Mutations in a minibinder against the thioesterase YbgC

A phenylalanine on a surface loop was the most distinctive residue of the target site on YbgC, a thioesterase superfamily protein. Nearby lay a helix with both charged and hydrophobic side chains, and a stretch of strand. All structures and binding effects described here were computed rather than measured, and may be mistaken.

Target sequence: MLRPCRRGLIRFGGWPRMAFGSWPVSVEFPVHWGDMDSFGHVNNAVYLTWFESARIAYFRKIQQEFVTPDGVGPILARMEIDYRLAVKFPDTVRCEATVTELGNSSYRMAYRLHSEAHDRLAVEGDSVVVMVNYGTGRSVPLSDELRSAIQKLESKS

Starting binder sequence: DDEDEEEREEMMELLQEAFFRAMDRLQMALLQLRRMKENGDGDMDEDDIENAIERIKFMMRALVSIYLQMMRIIEQQ

Predicted structure:
């Protein structure tokens, strides 16, 4: 069962893994000068777009439809971000994503962003995704296919 | 032929990504508005916040409907 253990974070057997490069989904982004705001650091909205791209990459990697023909798809029910280090141009960032919990109709995702220029963790994220029927607005249990695809991808890492 | 099928698959992938990105951004805006309502933070009147929330919900439903229709059209090609 996928369930993170916060105590010790099970550095040797728990979820998630500590080392960068070990999570199943990884996307790199060059930092553009235009990504910076007037304070000389990457605008907070840009970080959200990087996490968005990581969610997309995750679905592509598990080869799942974004929305089923009958209108079942994901809803981002919660999103939290912890900014530890301001990122600046020039830099390249690596955004990694993993699923840390599987519920009946939901899953929890963790994100982390590594700055190459600083060689350090810059940003962490946490989200809850709920599968819903968009027409009714009601949550729908994770399909066996989606659940199995997530478990398969996470077991490889 | 094979070029037509490859072109169709590319169009489907582009549409899926665009839809997901648009929905994801609307959902982030919705989460922000709900936080404003809960905290009472900001300058917006509570009725204006509720109207904005309902507008976003409507746009999300419209997006889903458009997406599904476009996917049916692409599959019929």

The 77-residue binder met the site mainly through its first helix. Its Phe20 lay against that loop residue, Phe66, while its Glu17, Arg21, Asp24 and Arg25 formed salt bridges with the target helix. Binder Gln27, Met28 and Leu31 followed the strand, and the second helix touched the target's loops. Each candidate carried mutations in the binder and was compared with the reference, the best design up to that point.

The first candidate combined Glu13Asp with Gln27Lys, and computed binding went down sharply. In the reference, Glu13 made a backbone hydrogen bond with target Arg60, and Gln27 bonded to the backbone of target Pro74 and Leu76. Lysine cannot both donate and accept hydrogen bonds as an amide does, which may have mattered, but no reliable pose emerged and the two effects could not be separated.

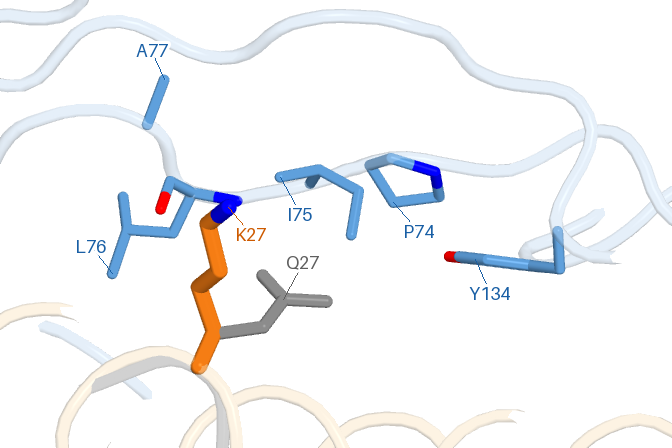
Gln27Lys overlaid on the earlier pose near target Pro74, Ile75 and Leu76, with the old side chain gray, the new one orange and target residues blue. Throughout, dashed lines are the polar contacts of just the one model drawn; only those that persist from model to model count as bonds in the text.

Leu31Tyr, Arg61Met and Leu68Glu together gave a poorer predicted binder. Tyr31 lost the leucine's hold on target Leu76, Ala77 and Arg78. Met61 settled against target Gly71, Tyr134 and Gly135, and Glu68 still touched target Pro69. The pose shifted, and some packing on the target helix disappeared, suggesting that the new loop contacts did not make up for losses elsewhere.

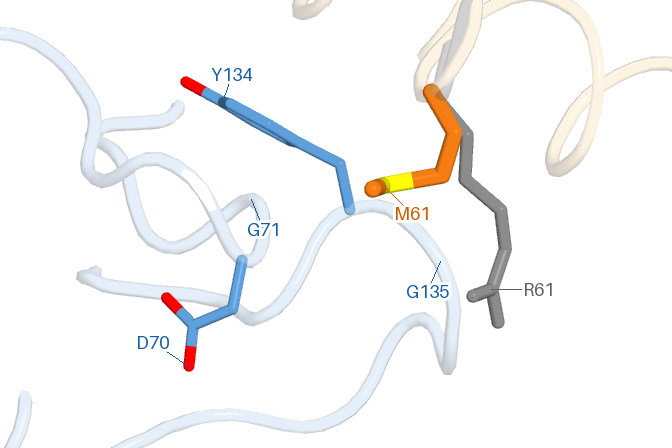
Arg61Met near target Gly71, Tyr134 and Gly135, with the old binder overlaid on the new pose.

Leu68Tyr alone was predicted to diminish binding. The leucine, on the second helix, had rested against target Pro69. The tyrosine variant could not be placed with confidence, so its contacts offered no explanation.

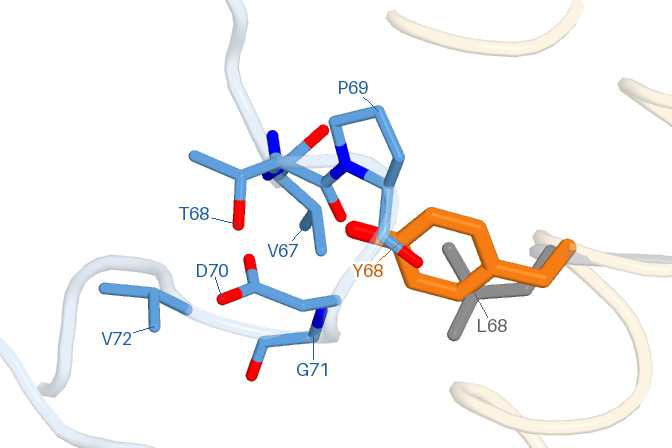
Leu68Tyr overlaid on the earlier pose, beside the target loop from Val67 to Val72.

With Arg25Leu, computed binding went down. Arg25 had formed a salt bridge with Glu52 on the target helix, whereas the leucine hardly reached it, and binder Leu68 also left target Pro69. The lost charge pairing was the likely cause, especially as binder Asp24 placed its own negative charge close to Glu52.

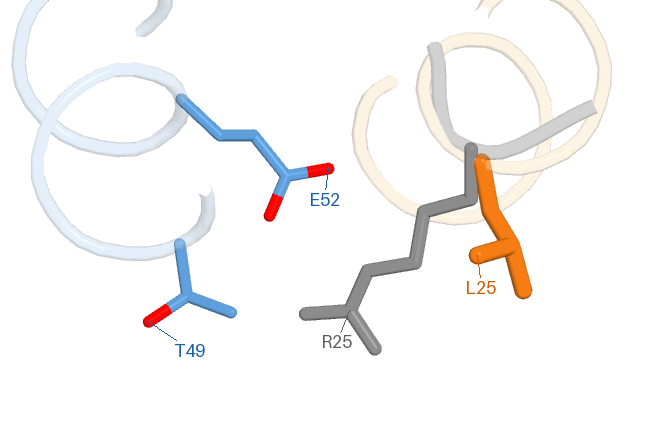
Arg25Leu with target Thr49 and Glu52.

Gln16Asn, Leu31Ile and Val64Ile jointly produced a better predicted binder. Where Gln16 had simply leaned on target Phe66, Asn16 hydrogen-bonded to its backbone. Ile31 kept target Leu76 and Arg78 but not Ala77, and the larger Ile64 reached target Phe66 and Val67 as well as Tyr134. A closer fit around the loop may have helped, although no single mutation could be credited. All three were carried into the new reference.

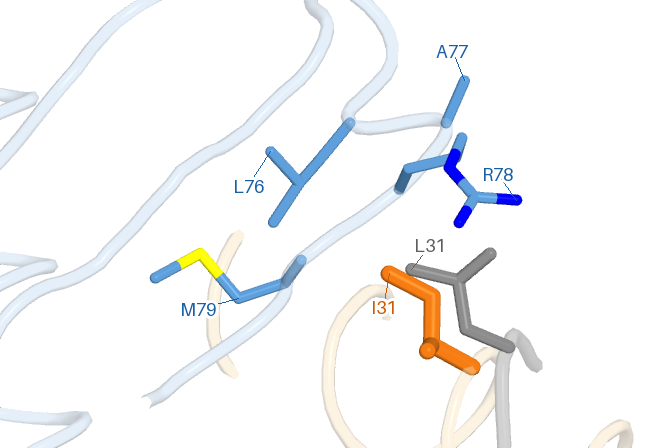
Leu31Ile beside the target strand from Leu76 to Met79.

Gln27Asn was predicted to diminish binding greatly. Gln27 had packed against target Ile75 and Leu76 and bonded to the Leu76 backbone. Asparagine offers the same amide on a shorter arm and may have fallen short of the strand, but without a dependable pose this remained a guess.

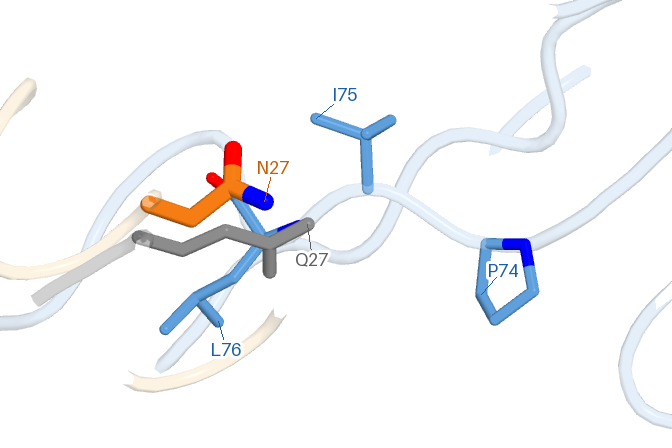
Gln27Asn with target Pro74, Ile75 and Leu76.

Phe20Trp left computed binding essentially unchanged and was not adopted. The tryptophan touched the same target residues as the phenylalanine: Ile56, Phe59, Gln64, Glu65, Phe66 and Pro74. Binder Gln27 gained a backbone bond to target Pro74, while binder Asn16 lost its bond to Phe66. This largely hydrophobic patch apparently accepted a bigger ring without rewarding it.

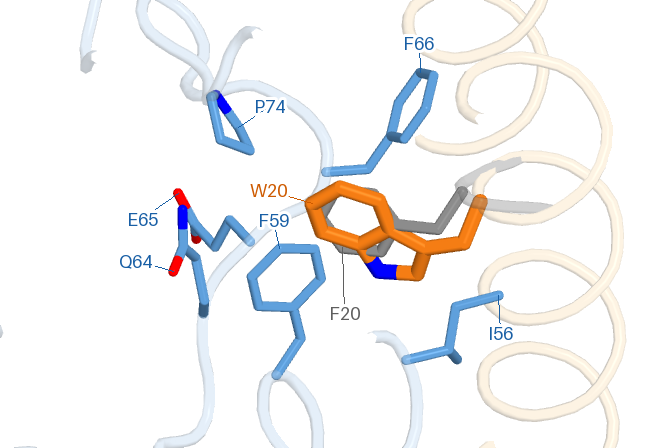
Phe20Trp among target Ile56, Phe59, Phe66 and Pro74.

The candidate bearing Phe20Pro, Arg21Tyr and Leu63Val was a poorer predicted binder. Pro20 retained only target Phe66 from the patch, and proline also tends to distort a helix. Tyr21 lay against target Glu52 and Ile56 but lacked the arginine's salt bridge to Glu52 and hydrogen bond to Ser53. Position 63 touched Phe66 both before and after, so the first two mutations were the likelier causes.

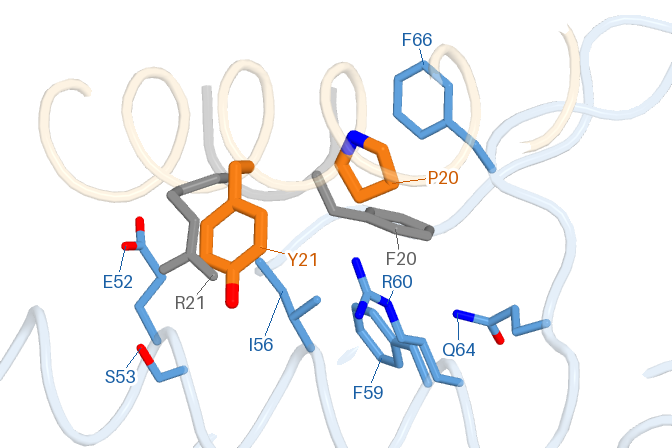
Phe20Pro and Arg21Tyr with target Glu52, Ser53, Ile56 and Phe66.

When Arg25Tyr, Met28Asp and Ile64Val were combined, computed binding went down steeply, and no trustworthy pose was found. The mutations removed a positive partner of target Glu52, put a charge where methionine had met target Leu48, Leu76 and Met79, and shortened a side chain touching target Phe66. Each could have contributed.

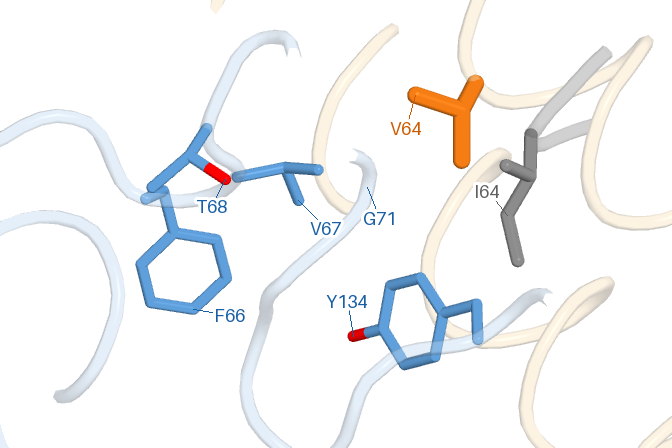
Ile64Val near target Phe66, Val67 and Tyr134.

Phe20Leu was predicted to boost binding and became part of the reference. The leucine kept target Phe59, Gln64, Phe66 and Pro74 while giving up Ile56 and Glu65, and binder Asn16 gained a hydrogen bond to the backbone of target Gln64. The patch evidently did not require an aromatic ring, and a more compact hydrophobic group may have let the loop sit closer to the binder helix.

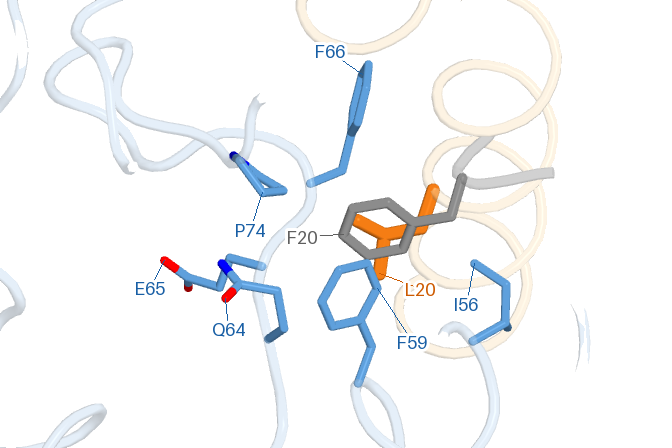
Phe20Leu among target Phe59, Gln64, Phe66 and Pro74.

With Phe19Ala and Leu68Tyr together, computed binding went up, and both were retained. Ala19 still touched target Phe66 despite its small size. Tyr68 kept the leucine's contact with target Val67 and added a hydrogen bond to the backbone of target Thr68. Because the same tyrosine had been unfavorable in the starting design, any benefit probably depended on Ala19 or on the mutations adopted in between.

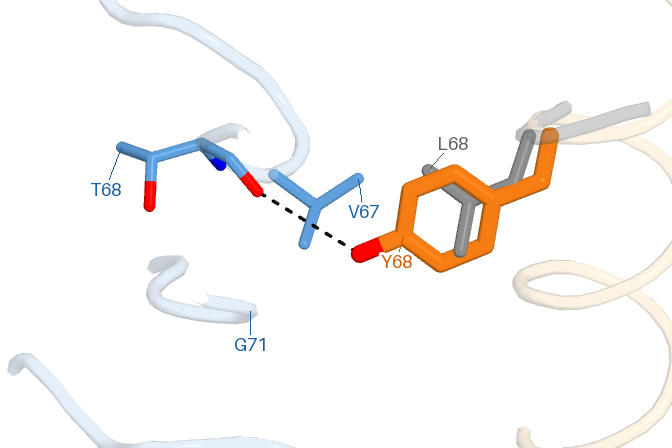
Leu68Tyr with target Val67, Thr68 and Gly71.

Asn16Tyr made a poorer predicted binder. The tyrosine spread over target Arg60, Gln64, Glu65 and Phe66 and kept the backbone bond to Gln64, but not the one to Phe66. Binder Glu13 gained a salt bridge with target Arg60, while binder Leu20 exchanged target Gln64 and Pro74 for Ile56. The bulky ring may have disturbed the seating of the loop.

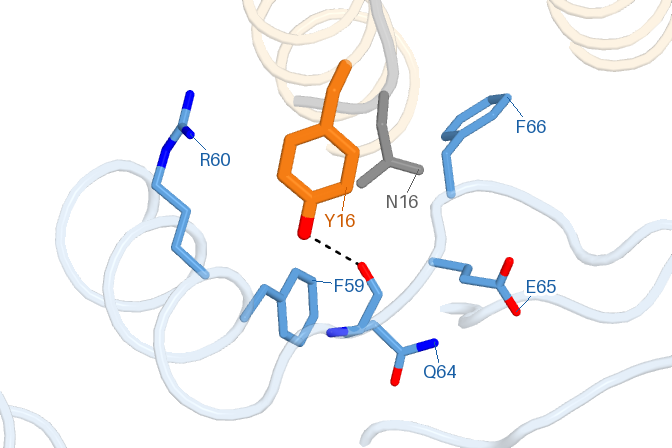
Asn16Tyr with target Arg60, Gln64, Glu65 and Phe66.

Ile56Thr had no appreciable effect on computed binding and was not kept. This position on the binder's second helix made no lasting contact with the target as either residue, which was consistent with the neutral result.

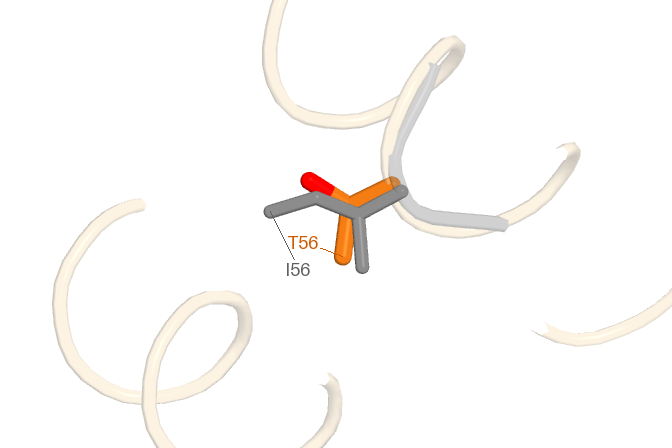
Ile56Thr, with no target residue close enough to be drawn.

Gln27Asn paired with Gln76Ala gave about the same predicted binding as the reference, which stayed in place. Asn27 still lay against target Ile75 and Leu76 but lacked the glutamine's backbone bonds to Pro74 and Leu76. Binder position 76 was away from the interface before and after.

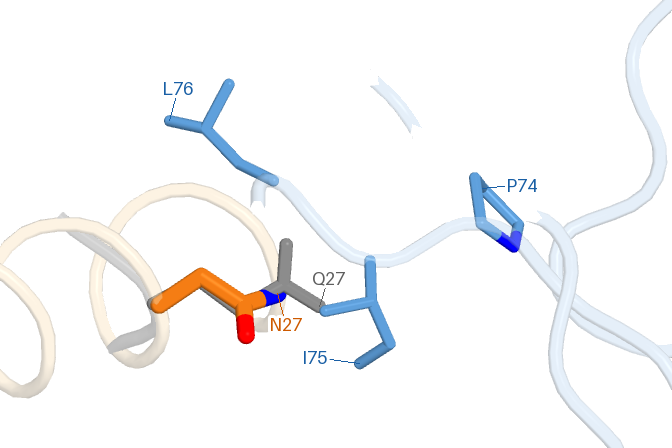
Gln27Asn beside the target strand at Pro74, Ile75 and Leu76.

Gln27Asn by itself also left computed binding level and was not adopted. The packing again survived without the hydrogen bonds, so Gln76Ala had apparently masked no penalty. The contrast with the earlier large loss suggested that the binder, now better fitted around the loop, relied less on those bonds.

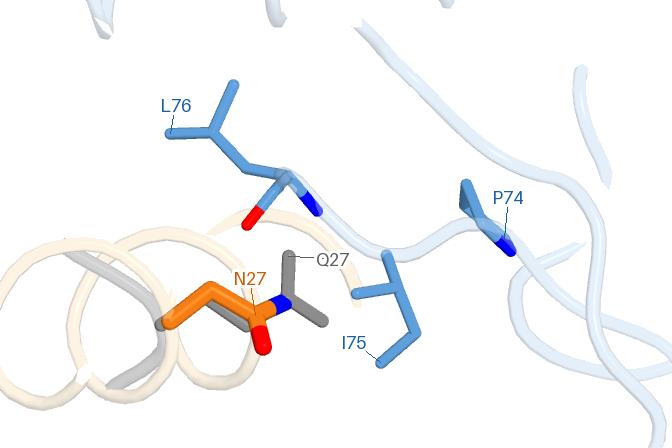
Gln27Asn alone, with target Pro74, Ile75 and Leu76.

Arg21Met with Gln27Tyr yielded a much poorer predicted binder. Met21 touched target Glu52 and Ile56 but lost the salt bridge and the bond to Ser53. Tyr27 touched only target Ile75, giving up both the backbone bonds and the packing on Leu76. Binder Arg25 also stopped packing against Glu52, and binder Met28 left target Met79. The hold on helix and strand seemed to weaken together, though neither mutation was tested alone.

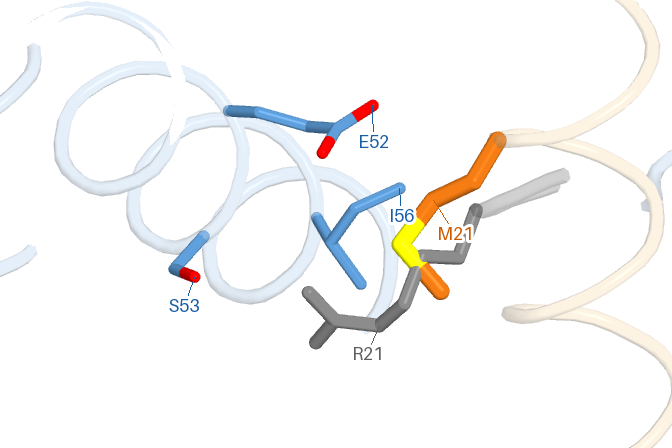
Arg21Met with target Glu52, Ser53 and Ile56.

The best design was therefore the reference carrying Gln16Asn, Phe19Ala, Phe20Leu, Leu31Ile, Val64Ile and Leu68Tyr. It was a far better predicted binder than the start, and its interface was modelled with confidence.

Final binder sequence: DDEDEEEREEMMELLNEAALRAMDRLQMALIQLRRMKENGDGDMDEDDIENAIERIKFMMRALISIYYQMMRIIEQQ

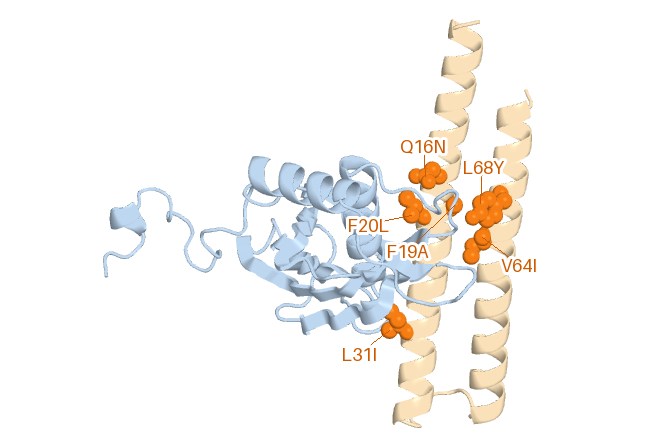
The final complex, with the target pale blue, the binder pale orange and side chains that differ from the start shown as orange spheres.

Around target Phe66, the predictions favored leucine over an aromatic ring at binder position 20, and a small amide over tyrosine at 16 for bonding to the loop backbone. Binder Ala19, Met23, Leu63, Ile64 and Tyr67 completed the hydrophobic surround, while tyrosine at 68 was favorable only in a later background. On the target helix, the predictions favored arginine at binder position 25, and probably 21, opposite Glu52, with binder Glu17 and Asp24 pairing with Arg60 and Arg55.

Along the target strand, the favored design had glutamine at 27, where asparagine was tolerated only after other changes, and flexible or branched hydrophobic residues at 28 and 31. Its Arg35 paired with target Glu80. The predictions argued against removing positive charge near Glu52 and, on the weaker evidence of combined mutations, against proline at 20, lysine or tyrosine at 27, aspartate at 28 and tyrosine at 31.